Interviewer: The target is a DUF6894 domain-containing protein from an unclassified Sphingomonas, possibly just one domain of it: MTIYFFNIIEGDEYISDLEGIDCSDLAAVQKAAIAGASGLIAEAMKKGEQDYRGRFEVADERGATVLSLAFACPITIKIIPPLAKES

The starting design is an antibody Fv: VH: EVQLVESGGGLVKPGGSLRLSCAASGFRLFIYAMNWVRQAPGKGLEWVGRIRNFMNGSPTDYAAPVKGRFTISRDDSKNTLYLQMNSLKSEDTAVYYCTTDPSPISGDPLNGYWGQGTLVTVSS VL: QSVLTQPPSVSGAPGQRVTISCTGSSSNIGGGNYVYWYQQLPGTAPKLIIYGNNNRPSGVPDRFSASKSGPSASLAITGLQAEDEADYYCQSFDSSLNYGMVFGTGTKVTVL

Here is the predicted structure of the unmutated complex.
Amino acid sequence: MTIYFFNIIEGDEYISDLEGIDCSDLAAVQKAAIAGASGLIAEAMKKGEQDYRGRFEVADERGATVLSLAFACPITIKIIPPLAKES
Amino acid sequence: EVQLVESGGGLVKPGGSLRLSCAASGFRLFIYAMNWVRQAPGKGLEWVGRIRNFMNGSPTDYAAPVKGRFTISRDDSKNTLYLQMNSLKSEDTAVYYCTTDPSPISGDPLNGYWGQGTLVTVSS
Amino acid sequence: QSVLTQPPSVSGAPGQRVTISCTGSSSNIGGGNYVYWYQQLPGTAPKLIIYGNNNRPSGVPDRFSASKSGPSASLAITGLQAEDEADYYCQSFDSSLNYGMVFGTGTKVTVL
């Protein structure tokens, strides 16, 4: 198990992951990044955002990037008014 | 600018409940492991508990004196950390701080960053 | 509850060097866990001044330095100044707390 840091680029913001995640190998790193992206998209939906995009820059303990994973999701949620009338 | 602002402190009787909030602004809370740390008047720092970051699934751990009585939660979409305190005792009287976990990796200003604290007084 | 042991106080004249010891156990510092140091000025929140045993955050003067050996750590303040008068806490993570925080007992630094 090795600790990997899932740093994120969102627009012009760089967000450092100071905690890290223990992963057994790079395949586990990729799974964690994909799961993380899915969760971030869900949080963006809760906030009412209409588009969410970012990129993971996953680093090892030496600071070397071991995975770069971009994601983008347009989000459209509309409240459809009830049918007001009808015969 | 970056802030962590605790609120919700006040006077409460023994056996009562109180909910503290820690609002983050100027940065996104979701990637940080967050702690509650308390300091009784004139005393040292005492860890209360931690909630790990979103990537780790936000599990919690607590210090023995509060386990079963206090619950830490987070709402990353609101950029806010919570501490629910139940069955309060006089020994819970303290200033309560929220803080990011420190890390050996970077001199990032949000490494080991603390709010200003909110006072909780438990008194008959 | 686990605690890191610090002297209750140390003092020095302006310009002098003071050191603050921090002694832990095999479940924390002695187990290889990192040490952090905080400065708390009167009436304020703690501020991180050393991370990862011996690194300074941006903005912390180089007269603050730290080291770690076995279960013990040490903070040194050289060129002691009046504004250094504060409480200082060491902190590590403790395996018995599922790597939750453990703090030192705190040391008051007095500038004579």

How does it sit on the target?

Designer: It has no reliably predicted position. Every structure and outcome here is computed, with no laboratory measurement behind it. H: and L: mark the antibody's heavy and light chains, unprefixed residues are the target's, and numbering runs sequentially along each chain.

Interviewer: What does H:I31→M/H:M55→I/H:N56→H do?

Designer: It ranks worse than the start. Position H:31 lies in CDR-H1 and the others in CDR-H2, but with neither design clearly placed, contacts cannot explain why.

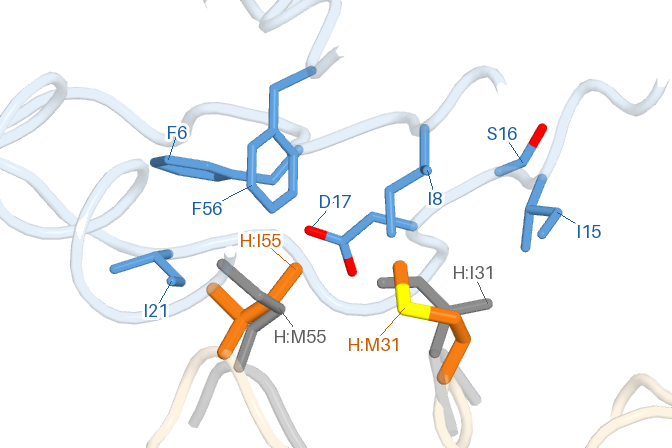
H:I31→M/H:M55→I near target F6, I15 and I21, with old side chains gray, new ones orange and target residues blue. Only one of the repeated predictions is pictured each time, with dashes for its possible hydrogen bonds; only those that persist from model to model count as bonds in the text.

Interviewer: And H:I31→Y?

Designer: The calculation disfavors it relative to the start. The antibody still has no dependable position to interpret.

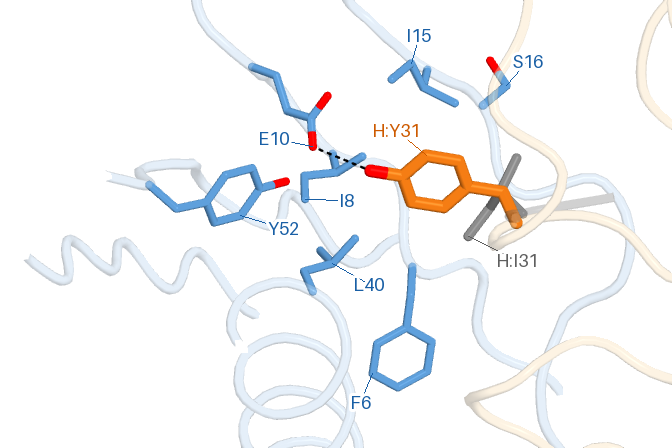
H:I31→Y with target I8, E10, I15 and L40.

Interviewer: What about H:N56→Y?

Designer: This candidate also ranks worse, and its placement remains uncertain. The starting design stays.

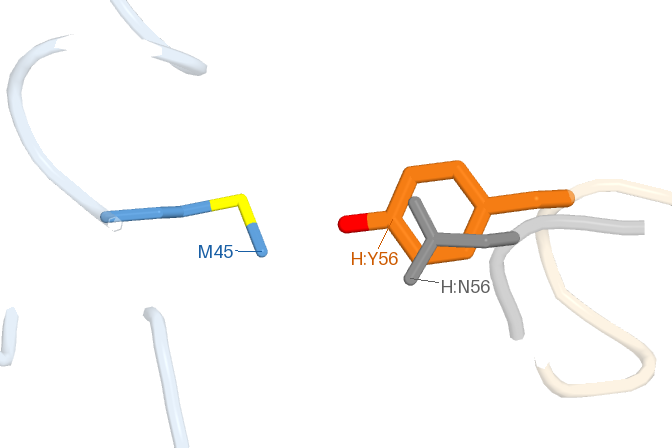
H:N56→Y near target M45, with the old binder laid onto the new pose.

Interviewer: How does H:I31→L fare?

Designer: It ranks far better and becomes the current lead. A defined pose appears, with H:L31 against I15. Leucine and isoleucine are equally large and both hydrophobic, so branching farther from the backbone may be what suits this spot.

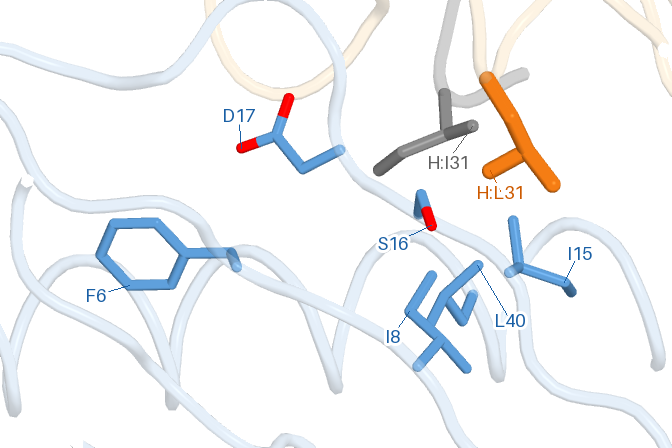
H:I31→L among target I8, I15 and L40.

Interviewer: What does H:N56→Y do on that background?

Designer: It is predicted to destabilize the complex greatly. H:N56 hydrogen-bonds to the backbone of G20, whereas the tyrosine candidate has no trustworthy pose, leaving the cause unclear.

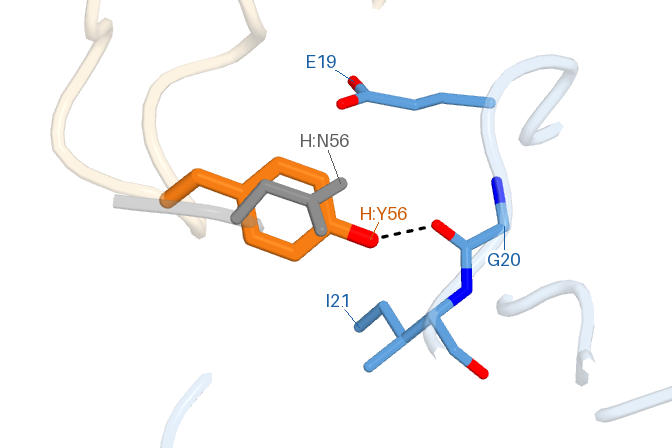
H:N56→Y beside target E19, G20 and I21.

Interviewer: And H:N56→Y/H:N111→S/L:G31→A?

Designer: That ranks better, and all three substitutions enter the current lead. H:Y56 keeps the hydrogen bond to G20 and adds packing against E19 and I21. In CDR-H3, H:S111 meets L18, where asparagine has no lasting contact. Position L:31, in CDR-L1, makes none before or after.

Elsewhere, H:P104 gains contact with F5, H:F30 leaves L40, and contacts around E19 rearrange. Since tyrosine alone is disfavored, its companions presumably help accommodate it, but neither can be singled out.

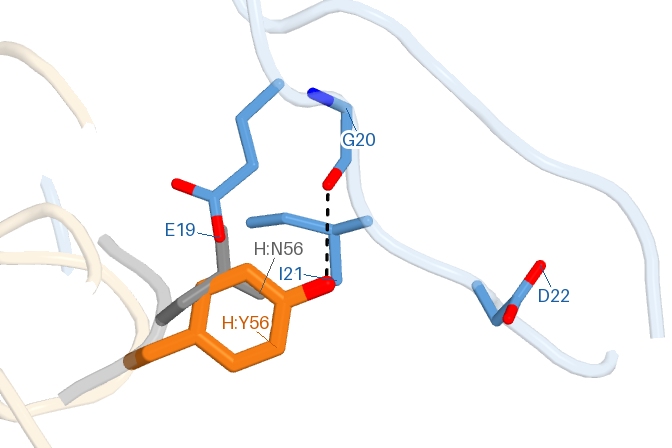
H:N56→Y with target E19, G20, I21 and D22.

Interviewer: What happens with H:F54→S?

Designer: It is strongly disfavored. In CDR-H2, the phenylalanine ring covers I8 and the helix residues G36, G39 and L40, while serine holds no steady contact. Glycines leave room for a ring to lie close to a helix, and serine is probably too small and polar to fill that space. H:F30 and H:M55 pick up L40, apparently without compensating.

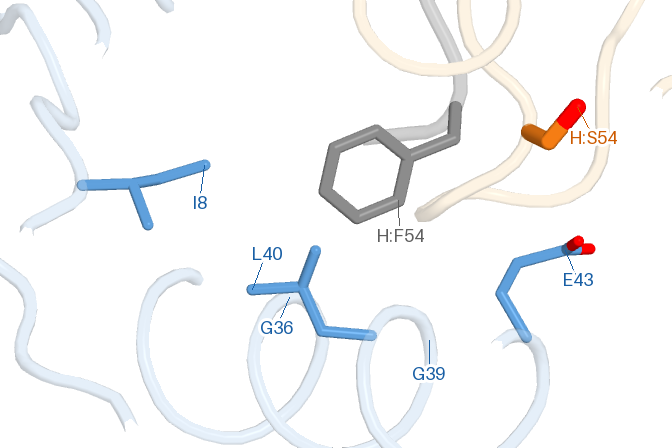
H:F54→S facing target I8, G36, G39 and L40.

Interviewer: How about H:Y32→H/H:S103→L/H:D108→T?

Designer: It ranks far worse. In the current lead, H:Y32 of CDR-H1 and H:S103 of CDR-H3 both touch L18, and H:D108, also in CDR-H3, hydrogen-bonds to S16. The candidate cannot be placed reliably. Disturbing the hold on this target loop may be responsible, but no substitution is isolated.

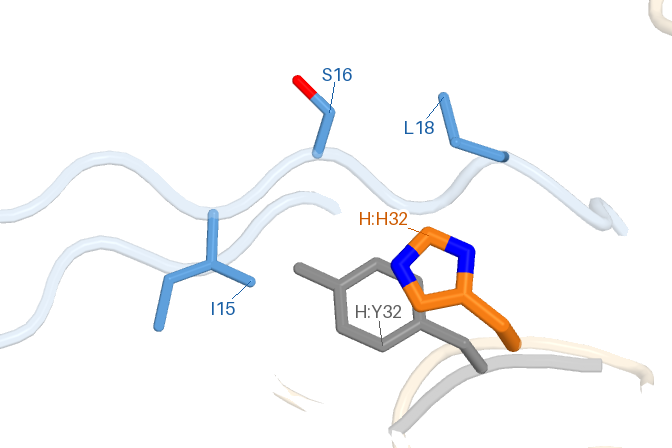
H:Y32→H near target I15, S16 and L18.

Interviewer: And H:Y32→I/H:S106→R/L:Y34→L?

Designer: The prediction is a large destabilization. Beforehand, H:Y32 rests on L18, H:S106 in CDR-H3 grazes S16, and L:Y34 in CDR-L1 hydrogen-bonds to E61. Afterward, the pose is uncertain. Leucine's side chain cannot make that bond, though any of the three could be at fault.

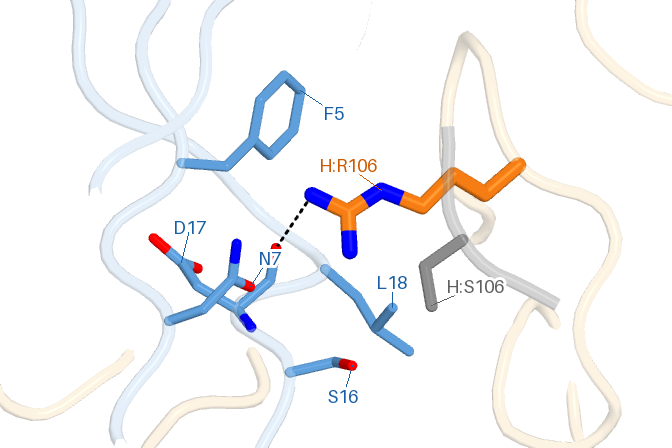
H:S106→R with target F5, N7, S16 and L18.

Interviewer: What does H:D108→E do?

Designer: It ranks about the same, so aspartate stays. Glutamate preserves the hydrogen bond to S16, while its packing moves from S16 to L18. The site seems to accept either length of acidic side chain.

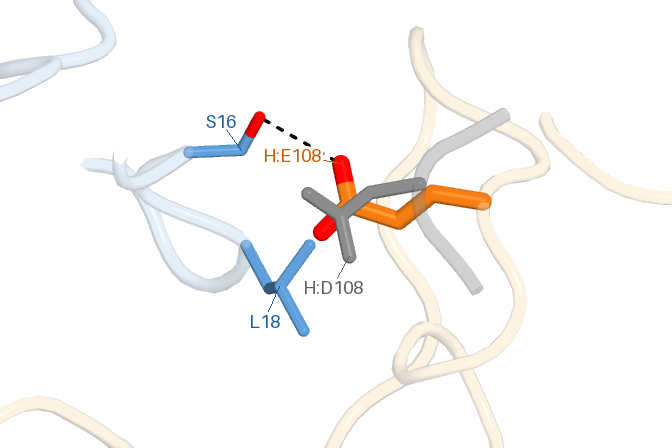
H:D108→E beside target S16 and L18.

Interviewer: What about H:L31→Y?

Designer: The calculation favors it, and it joins the current lead. Leucine touches only I15, but tyrosine also reaches I8, E10 and L40, and hydrogen-bonds to E10. That broader fit plausibly outweighs losing the salt bridge from H:R28 to E10 and the contact of H:S111 with L18. Tyrosine here is disfavored in the starting design, so its benefit appears to depend on the intervening substitutions.

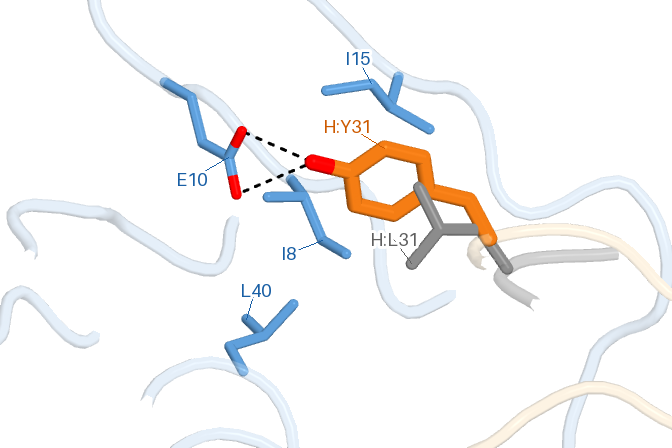
H:L31→Y among target I8, E10, I15 and L40.

Interviewer: How does H:M55→G fare?

Designer: It ranks far worse. Methionine nestles among F6, I21, G36 and F56, and with glycine the antibody loses its defined position. Removing the side chain probably leaves a hydrophobic pocket empty and may also loosen the loop.

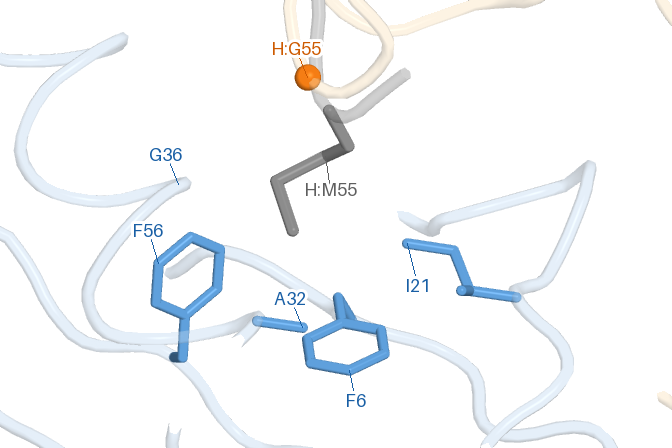
H:M55→G laid onto the earlier design's pose, near target F6, I21, G36 and F56.

Interviewer: And H:D101→L?

Designer: The ranking is essentially unchanged, and the current lead stands. This CDR-H3 aspartate lies near E19, another negative charge. Leucine replaces that pairing with packing, and H:S111 regains L18. The contacts do not explain why this brings no advantage.

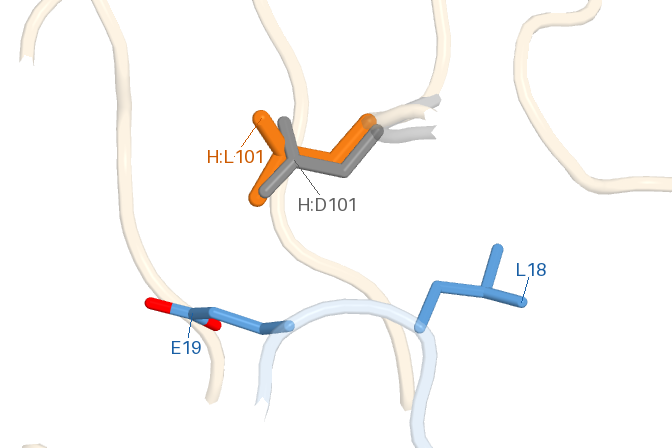
H:D101→L next to target L18 and E19.

Interviewer: What happens with H:Y31→I?

Designer: It is heavily disfavored. Tyrosine's broad packing and bond to E10 give way to an unresolved pose. As at the start, isoleucine's branching next to the backbone may fit poorly.

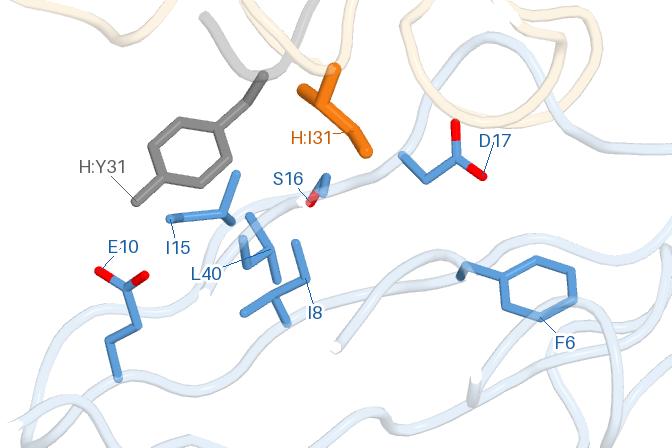
H:Y31→I with target I8, E10, I15 and L40.

Interviewer: How about H:Y56→N?

Designer: That is predicted to destabilize the complex sharply. Tyrosine lies along E19 and I21 and bonds to G20, while the asparagine candidate has no clear placement. Asparagine supports a pose in an earlier lead, so the preference seems to depend on the other substitutions present.

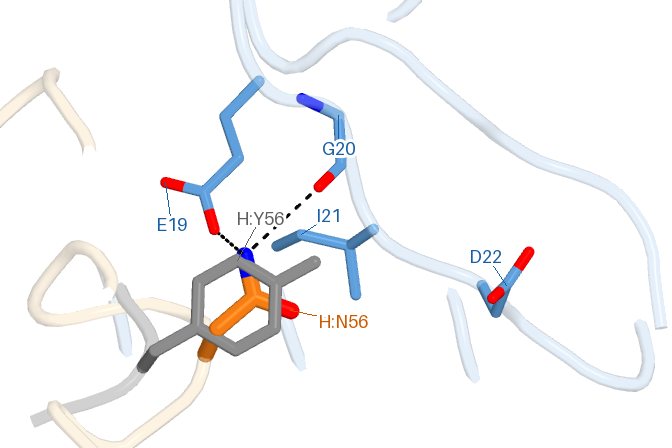
H:Y56→N beside target E19, G20 and I21.

Interviewer: What does H:Y31→L/H:S103→D/H:P104→Y do?

Designer: It ranks far worse. In the current lead, H:Y31 covers the patch around I15, H:S103 touches L18, and H:P104 in CDR-H3 meets F5. The candidate's pose is unreliable. Leucine at H:31 is compatible with a pose earlier, which casts suspicion on the CDR-H3 substitutions without proving it.

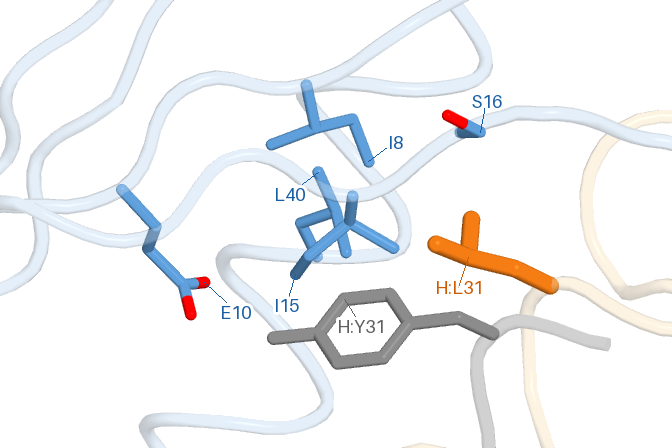
H:Y31→L near target I8, E10, I15 and L40.

Interviewer: And H:D108→Y?

Designer: The calculation strongly disfavors it. Tyrosine still touches S16, but the hydrogen bond disappears and the antibody shifts. Aspartate and glutamate both make that bond, suggesting that a carboxylate suits this site better than a bulky ring.

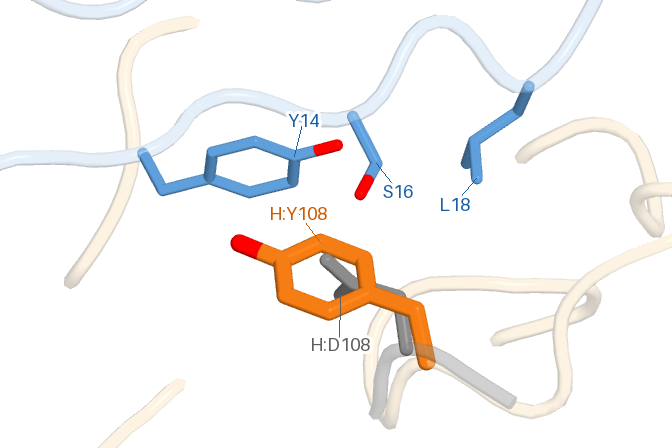
H:D108→Y with target Y14, S16 and L18.

Interviewer: What about H:F54→N/H:S106→P/L:Y34→F?

Designer: It ranks far worse, with no dependable pose. The substitutions remove the ring lying against the helix, put a rigid proline where serine brushes S16, and delete the hydroxyl that bonds to E61. The first echoes H:F54→S, but their effects cannot be separated.

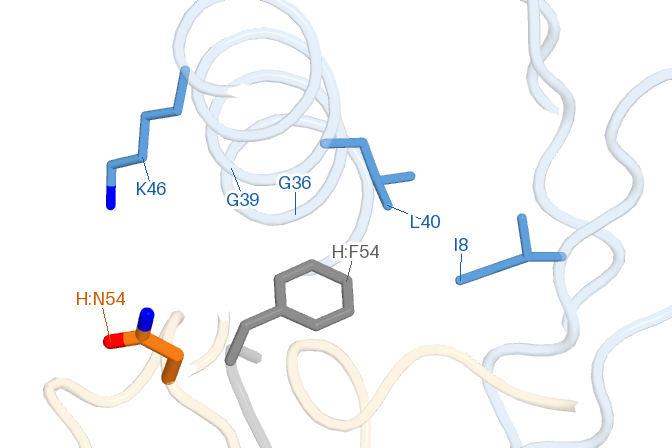
H:F54→N laid onto the earlier design's pose, near target I8, G36, G39 and L40.

Interviewer: Which design ranks best overall?

Designer: The one carrying H:I31→Y/H:N56→Y/H:N111→S/L:G31→A. It ranks far better than the start and has a confidently predicted interface: VH: EVQLVESGGGLVKPGGSLRLSCAASGFRLFYYAMNWVRQAPGKGLEWVGRIRNFMYGSPTDYAAPVKGRFTISRDDSKNTLYLQMNSLKSEDTAVYYCTTDPSPISGDPLSGYWGQGTLVTVSS VL: QSVLTQPPSVSGAPGQRVTISCTGSSSNIGAGNYVYWYQQLPGTAPKLIIYGNNNRPSGVPDRFSASKSGPSASLAITGLQAEDEADYYCQSFDSSLNYGMVFGTGTKVTVL

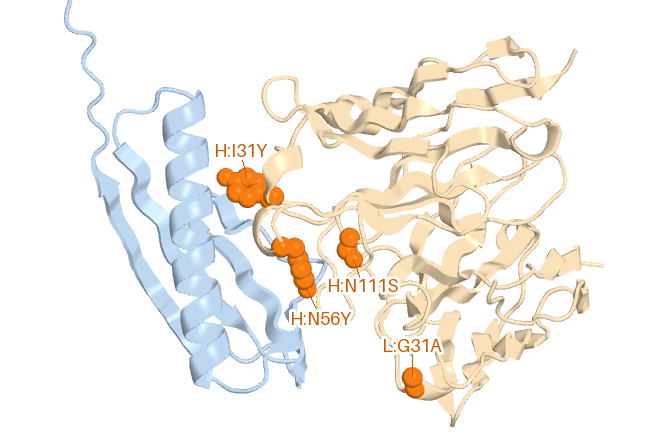
The whole final complex, with the target pale blue, the binder pale orange and side chains that differ from the start as orange spheres.

Interviewer: What does this target want from a binder?

Designer: The predictions favor large side chains covering its hydrophobic strand and helix surface. That means phenylalanine at H:54 against G36 and G39, methionine at H:55 reaching F6 and F56, and tyrosine at H:31 spanning I8, I15 and L40 while bonding to E10. Tyrosine at H:56 adds packing beside its backbone bond to G20. Both tyrosines are favored only in designs that also carry H:S111 and L:A31.

Around that core, the predictions favor an acidic side chain at H:108 for S16. The modelled interface also has H:Y32 and H:S103 on L18, H:P104 and H:I105 on F5, L:Y34 bonding to E61, and salt bridges from H:R28 to E43 and H:R52 to E19, though their individual importance is untested.

The calculation disfavors isoleucine at H:31, serine at H:54, glycine at H:55 and tyrosine at H:108, along with asparagine at H:56 once the other favored substitutions are in place.